Researcher: The target is a GIY-YIG domain-containing protein from Bacilli: MIAMNPLIREKLLLLPELPGCYLMEDLSGNVISVGKAKRLKRRVHSYFTGMHHPKTAKLVSEISNFTFIVTSSNVDALILEMHLIKRYRPKFNRLLKDDISSHPD

The starting nanobody, numbered sequentially along its chain, is: EVQLVESGGGLVRAGGSLRLSCAASLRSSGLTIITSGWFRQDPGKEREFVAAINWISGSTSYPDSVKGRFTISKDNARNAVYLQMNNLKPEDTAVYYCAVIAQNIVTLLVSLYWGQGTQVTVSS

Predicted starting complex, target first:
Amino acid sequence: MIAMNPLIREKLLLLPELPGCYLMEDLSGNVISVGKAKRLKRRVHSYFTGMHHPKTAKLVSEISNFTFIVTSSNVDALILEMHLIKRYRPKFNRLLKDDISSHPD
Amino acid sequence: EVQLVESGGGLVRAGGSLRLSCAASLRSSGLTIITSGWFRQDPGKEREFVAAINWISGSTSYPDSVKGRFTISKDNARNAVYLQMNNLKPEDTAVYYCAVIAQNIVTLLVSLYWGQGTQVTVSS
Repeated sequence: MIAMNPLIREKLLLLPELPGCYLMEDLSGNVISVGKAKRLKRRVHSYFTGMHHPKTAKLVSEISNFTFIVTSSNVDALILEMHLIKRYRPKFNRLLKDDISSHPD
Repeated sequence: EVQLVESGGGLVRAGGSLRLSCAASLRSSGLTIITSGWFRQDPGKEREFVAAINWISGSTSYPDSVKGRFTISKDNARNAVYLQMNNLKPEDTAVYYCAVIAQNIVTLLVSLYWGQGTQVTVSS
């Protein structure tokens, strides 16, 4: 049984199907994950429905709130995501950031 | 900052109609409405979703309980959203709340705003 807090439910119902970024927050207000989407509503809704890989399930268990930013294009969402990850250094994004960042000798 | 004022509620017999209005004041510079919606609440219960409209695409959504009976619409010039409620039933009795998601065009921050509510009472 997924116990979804009413604020998340209300925001999910009002989310637009537009490109942008989402920021997942824990109970203390820390940004713990940042992502981008071509369709914000579909992407963010997927975190709160269905079964998830263990890593994603752990993230979902820590989410207490979220916010989002609508962008004018998918390209702008990509650029914004990069800036937000660098700004917040969210704990659930660190592995992906390290995988992307190569270390040529 | 967004201020929301609902109007148009009242008492109506089952089978009747009401039109709710929600006027948004966006005098805090740089805000743009992304989504408007209506929720309703019985005492002691959680707010129930009623309708939403996207201000960019015009797309609407409704739960099955009101689909076909309720219609949400907007007026861009007046920053207003409306809920046309037809074929009302006693179970539609509730306080109806306007909700708006607005984005600041400078900071990009998004916030959810609520009105104070308007009572709709449907008598048998």

Modeller: All the structures and binding outcomes we discuss are computed predictions rather than experimental measurements.

Researcher: What happens with glutamine in place of Ser61, in the binder's CDR2?

Modeller: That variant is predicted to bind worse, so the starting design remains the current lead. Serine only grazes target Lys41, while glutamine hydrogen-bonds to it. The added bond doesn't explain the decline.

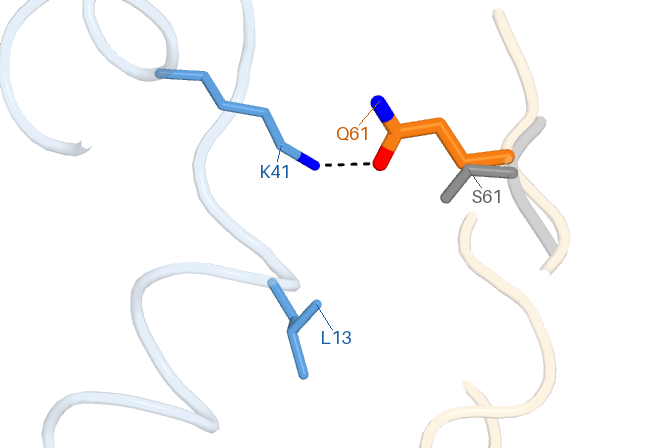
Glutamine (orange) in place of binder Ser61 (gray), with target Leu13 and Lys41 in blue. Throughout, dashed lines are the polar contacts of just the one model drawn; the discussion ignores those that don't recur across predictions.

Researcher: And alanine in place of Leu112, in CDR3?

Modeller: Predicted binding is far worse. Leucine lightly touches Leu7, Lys11 and Leu14 on a target helix, and with alanine the binder cannot be placed reliably. Leucine's bulk may matter more than those faint contacts suggest.

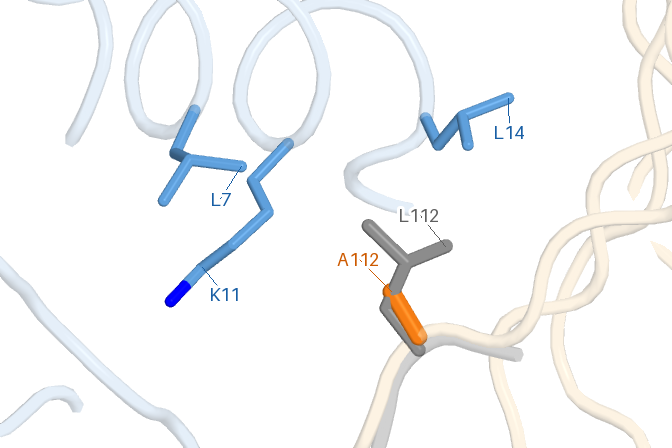
Alanine in place of binder Leu112, with target Leu7, Lys11 and Leu14.

Researcher: What about threonine in place of Ser57, in CDR2?

Modeller: It is predicted to bind better and becomes the current lead. Serine has no lasting contact with the target, whereas threonine just reaches Leu18 in a target loop. Its extra methyl group may suit that nonpolar neighbour, though the contact is slight.

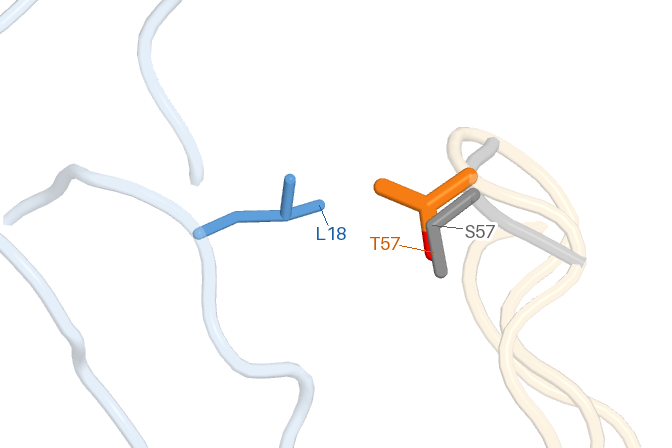
Threonine in place of binder Ser57, with target Leu18.

Researcher: How does valine in place of Ile34 fare, in CDR1?

Modeller: The prediction is worse binding, so isoleucine stays. Both rest against Pro16 in the same target loop. Valine is a carbon smaller and may cover the proline ring less fully.

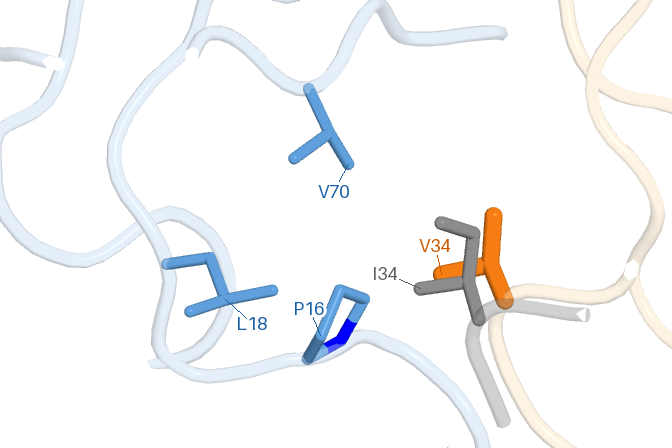
Valine in place of binder Ile34, with target Pro16, Leu18 and Val70.

Researcher: And methionine in place of Ile56, in CDR2?

Modeller: This variant is expected to bind worse and is dropped. Either side chain lies against target Leu18, so the contacts don't separate them. Flexible methionine may be costlier to hold still than branched isoleucine.

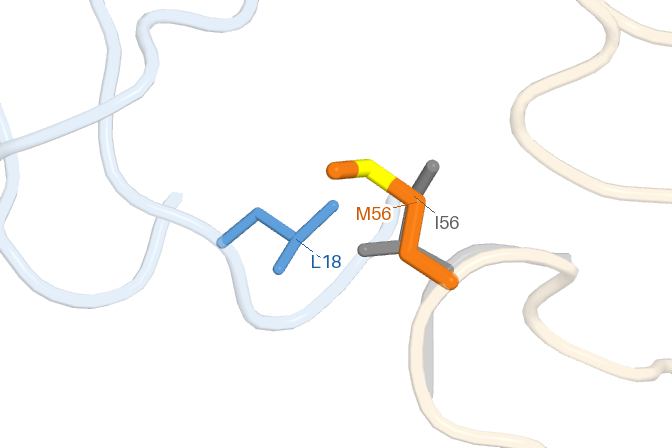
Methionine in place of binder Ile56, with target Leu18.

Researcher: What does phenylalanine in place of Leu112 do in CDR3?

Modeller: It is predicted to bind about as well, and the current lead keeps leucine. The ring turns glancing contacts with target Lys11 and Leu14 into closer packing. Taken with alanine, this suggests the position needs some nonpolar bulk, and leucine supplies enough.

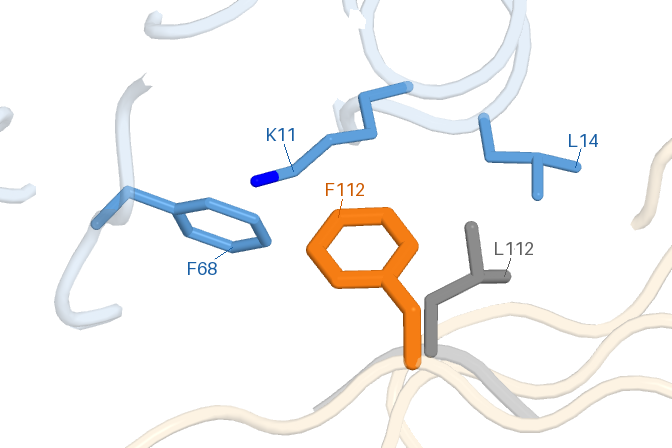
Phenylalanine in place of binder Leu112, with target Lys11, Leu14 and Phe68.

Researcher: How about isoleucine in place of Ala52, in CDR2?

Modeller: Modelled binding is worse, so alanine remains. Alanine skims target Leu13 and Leu14, while isoleucine presses against both, and binder Leu112 also settles onto Leu14. The added packing doesn't account for the result, although the larger residue might strain the fit.

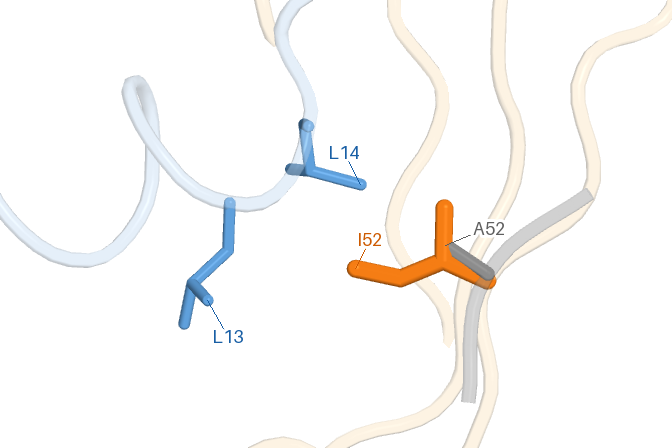
Isoleucine in place of binder Ala52, with target Leu13 and Leu14.

Researcher: What comes of serine in place of Val110, in CDR3?

Modeller: The variant is predicted to bind better and takes over as the current lead. Valine sits against Phe68 on a target strand. Serine keeps that contact and hydrogen-bonds to the Phe68 backbone through both its own backbone and its hydroxyl, while binder Leu109 gains packing against target Ile69. A small polar residue may let CDR3 draw alongside the strand.

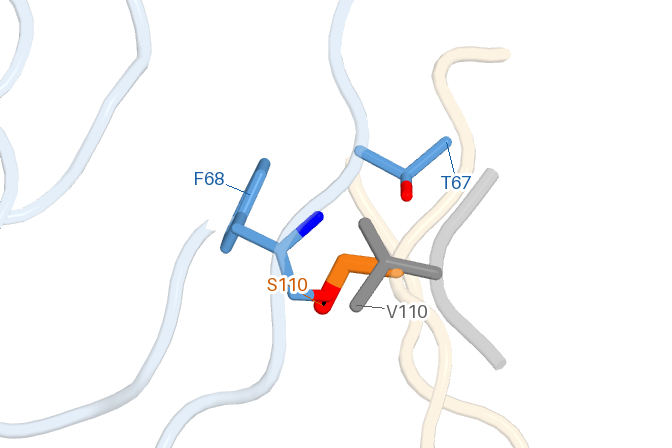
Serine in place of binder Val110, with target Thr67 and Phe68.

Researcher: And threonine in place of Ile34, in CDR1?

Modeller: That is predicted to bind worse and isn't kept. Isoleucine's packing against target Pro16 disappears, and threonine finds no stable partner. Together with valine, it suggests this spot prefers a larger hydrophobic side chain than either offers.

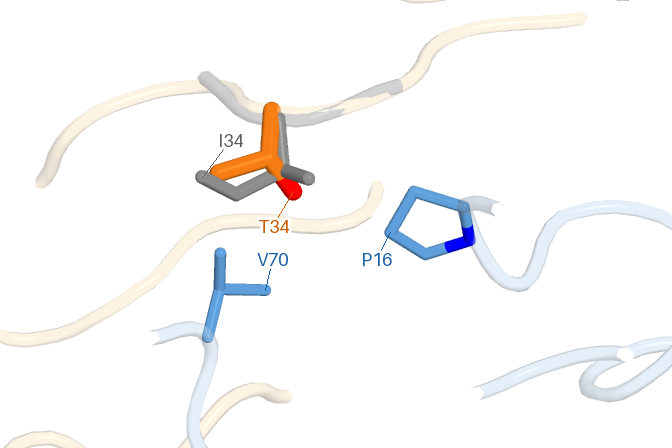
Threonine in place of binder Ile34, with target Pro16 and Val70.

Researcher: What about serine in place of Leu108, in CDR3?

Modeller: Predicted binding is essentially unchanged, so leucine stays. Both residues lie against target Ile69, and in the variant binder Gln103 does too. That contact may make up for the smaller side chain, or size may matter little here.

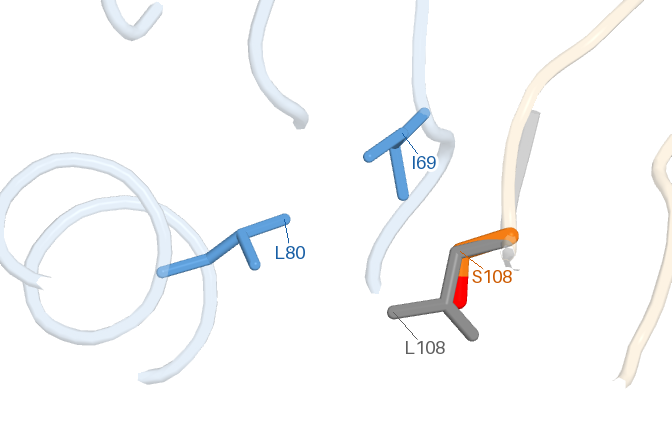
Serine in place of binder Leu108, with target Ile69 and Leu80.

Researcher: How does arginine in place of Gly37 fare, in CDR1?

Modeller: It is predicted to bind far worse and is discarded. Glycine sits just within reach of target Leu14, and arginine yields no dependable model of the complex. There is probably too little room for a long, charged side chain beside that leucine.

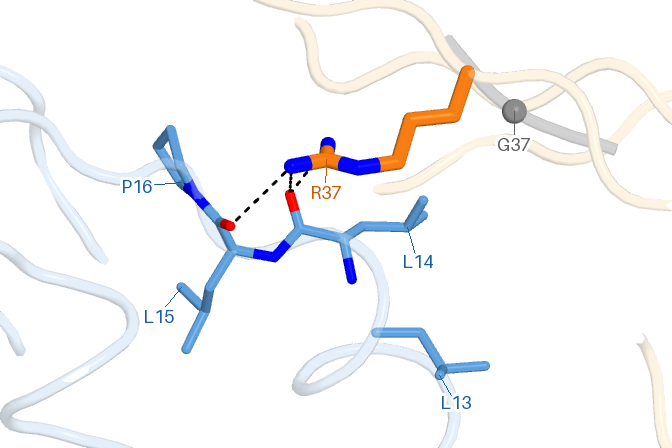
Arginine in place of binder Gly37, with target Leu13, Leu14, Leu15 and Pro16.

Researcher: And threonine in place of Ser110, in CDR3?

Modeller: Better binding is predicted, making this the current lead. Threonine preserves serine's packing and hydrogen bonds with target Phe68, and its backbone now bonds to target Thr67. Binder Ile34 also picks up contact with target Val70. Threonine's branching may favor an extended backbone while its hydroxyl does the same job as serine's.

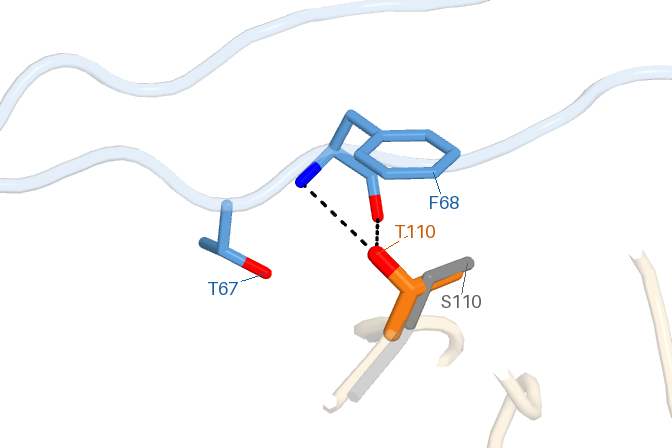
Threonine in place of binder Ser110, with target Thr67 and Phe68.

Researcher: What does glycine in place of Asn54 do in CDR2?

Modeller: It is expected to bind about the same, and the edit isn't carried forward. Asparagine brushes target Pro16, Glu17 and Leu18, while glycine makes no persistent contact. Those light touches appear to contribute little.

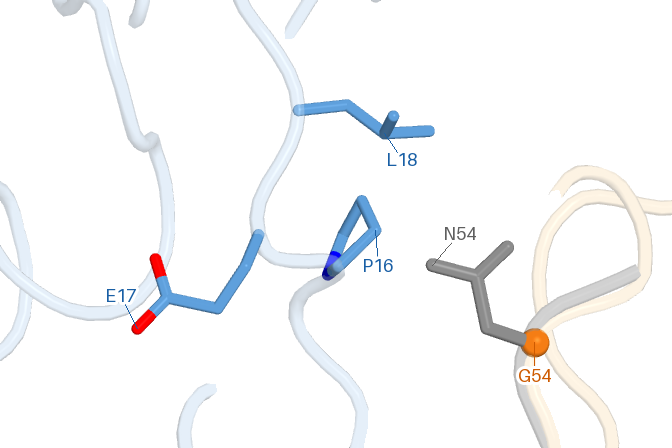
Glycine in place of binder Asn54, with target Pro16, Glu17 and Leu18.

Researcher: How about methionine in place of Thr110, in CDR3?

Modeller: This variant is predicted to bind far worse than the current lead. Its backbone still bonds to target Thr67 and Phe68, and methionine lies against Phe68 and Val70, but the hydroxyl's bond is gone. Target Val70 also loses its packing with binder Ile34 and its backbone hydrogen bond with binder Gln103. The longer side chain may be displacing those neighbours.

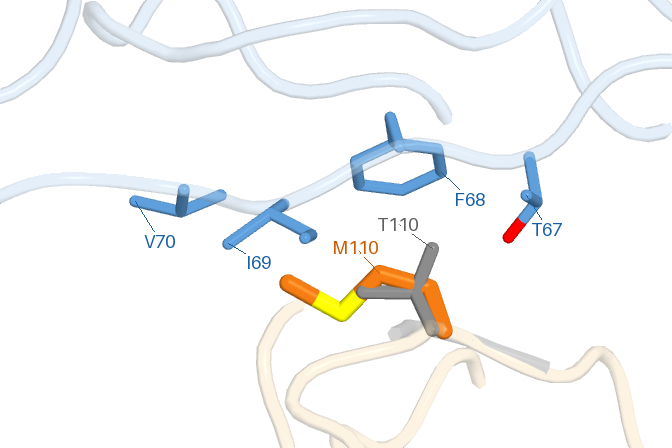
Methionine in place of binder Thr110, with target Thr67, Phe68, Ile69 and Val70.

Researcher: And lysine in place of Thr110?

Modeller: Predicted binding is far worse, so threonine stays. The hydrogen bonds and packing at target Thr67 and Phe68 give way to a faint touch on target Asn65, and binder Leu109 comes off target Ile69. A long, charged residue seems incompatible with CDR3 lying close along this strand.

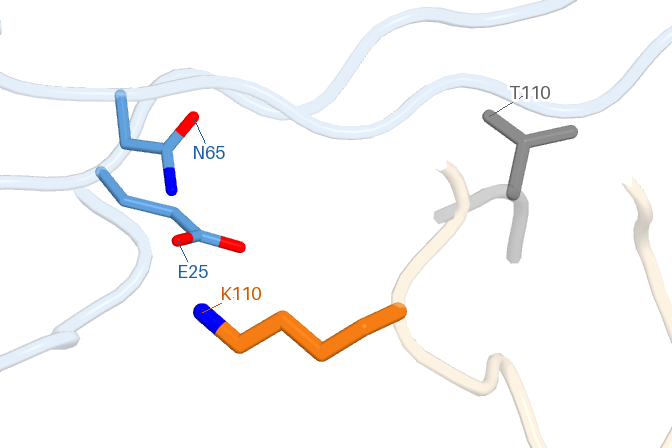
Lysine in place of binder Thr110, with the old binder overlaid on the new pose and target Glu25 and Asn65 drawn.

Researcher: What happens with tyrosine in place of Thr35, in CDR1?

Modeller: It is modelled as binding far worse and is set aside. Threonine nestles against target Leu14 and hydrogen-bonds to its backbone. With tyrosine, no trustworthy arrangement of the complex emerges, perhaps because the ring cannot fit where threonine does.

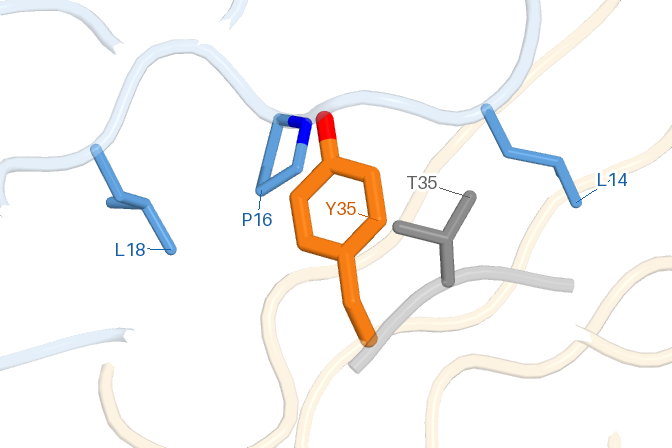
Tyrosine in place of binder Thr35, with target Leu14, Pro16 and Leu18.

Researcher: And leucine in place of Thr35?

Modeller: That too is predicted to bind far worse, leaving the current lead as it is. Leucine gives up the bond and packing at target Leu14 and meets target Pro16 and Phe68 instead. Binder Ile34 loses target Pro16 and Val70, and binder Ile56 loses target Leu18. Both edits at 35 suggest that a compact residue with a hydroxyl helps seat the surrounding loops.

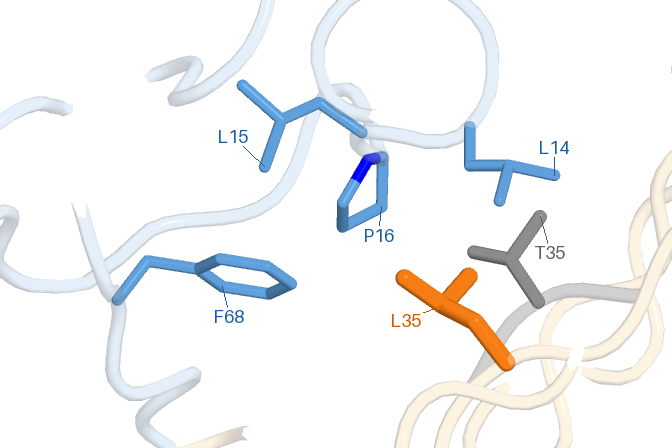
Leucine in place of binder Thr35, with target Leu14, Leu15, Pro16 and Phe68.

Researcher: What about threonine in place of Ile101, in CDR3?

Modeller: Computed binding is comparable, and isoleucine is retained. Isoleucine spans target Leu14 and Phe68, whereas threonine keeps only Phe68. Binder Thr110 gains a side-chain hydrogen bond to target Thr67, which may offset the lost packing.

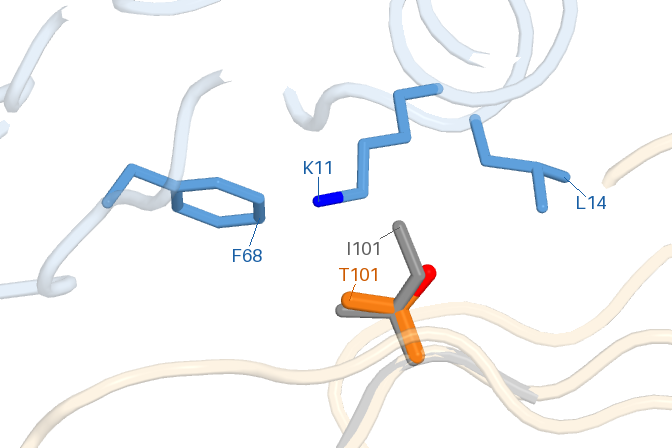
Threonine in place of binder Ile101, with target Lys11, Leu14 and Phe68.

Researcher: And leucine in place of Ile101?

Modeller: It is predicted to bind worse and isn't adopted. Leucine meets target Leu14 and Phe68 just as isoleucine does, so the contacts offer no explanation. Isoleucine and threonine both branch next to the backbone, and that shape may fit better here.

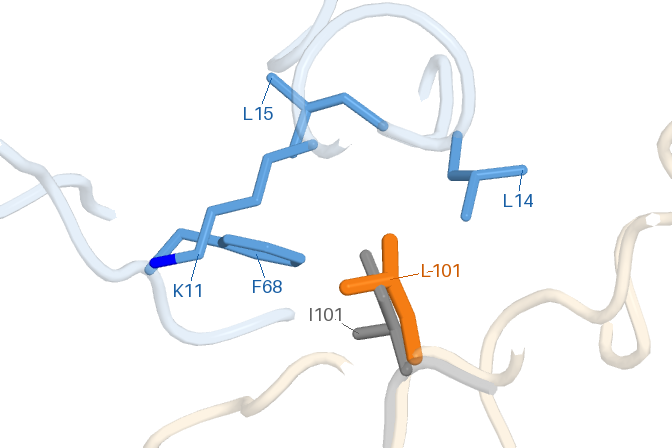
Leucine in place of binder Ile101, with target Lys11, Leu14, Leu15 and Phe68.

Researcher: Which design comes out best overall?

Modeller: The one with threonine in place of Ser57 and threonine in place of Val110, the latter reached by way of serine. It is predicted to bind far better than the starting nanobody, and its interface is modelled with confidence.

Its sequence is: EVQLVESGGGLVRAGGSLRLSCAASLRSSGLTIITSGWFRQDPGKEREFVAAINWITGSTSYPDSVKGRFTISKDNARNAVYLQMNNLKPEDTAVYYCAVIAQNIVTLLTSLYWGQGTQVTVSS

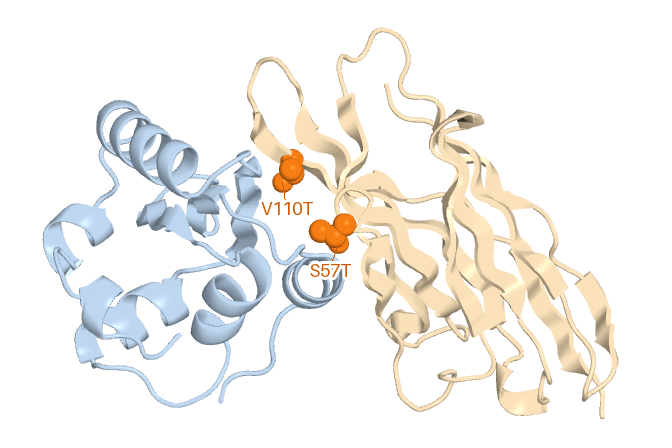
The whole final complex, with the target pale blue, the binder pale orange and the side chains that differ from the start as orange spheres.

Researcher: So what does this target want from a binder?

Modeller: The predictions favor compact, hydroxyl-bearing residues that bond to the target's backbone: binder Thr35 at target Leu14, and binder Thr110 at target Phe68. At 110, serine is predicted to improve on valine, and threonine on serine.

Around them, the predictions favor well-fitted nonpolar surfaces, with binder Ile34 on target Pro16 and Val70, binder Ile56 on target Leu18, and binder Ile101 between target Leu14 and Phe68. Threonine is tolerated at 101 and preferred to serine at 57, while leucine or phenylalanine serves at 112. Binder positions 54 and 108 accept the smaller residues tried.

Other modelled contacts go untested by these edits. From the binder's framework, Phe39, Phe49 and Trp114 cover the target helix around Glu10, Leu13 and Leu14, while Glu46 forms a salt bridge with target Arg9. In CDR3, Gln103 holds target Val70, and Leu109 rests on target Leu23 and Ile69.

The predictions argue against long or bulky residues at binder positions 35, 37 and 110, enlarging Ala52, and shrinking Ile34 or Leu112. They also disfavor methionine at 56, leucine at 101 and glutamine at 61, even though those edits keep or add contacts. What they appear to favor is a side chain that fits the available space and leaves the bonds to the target's backbone intact.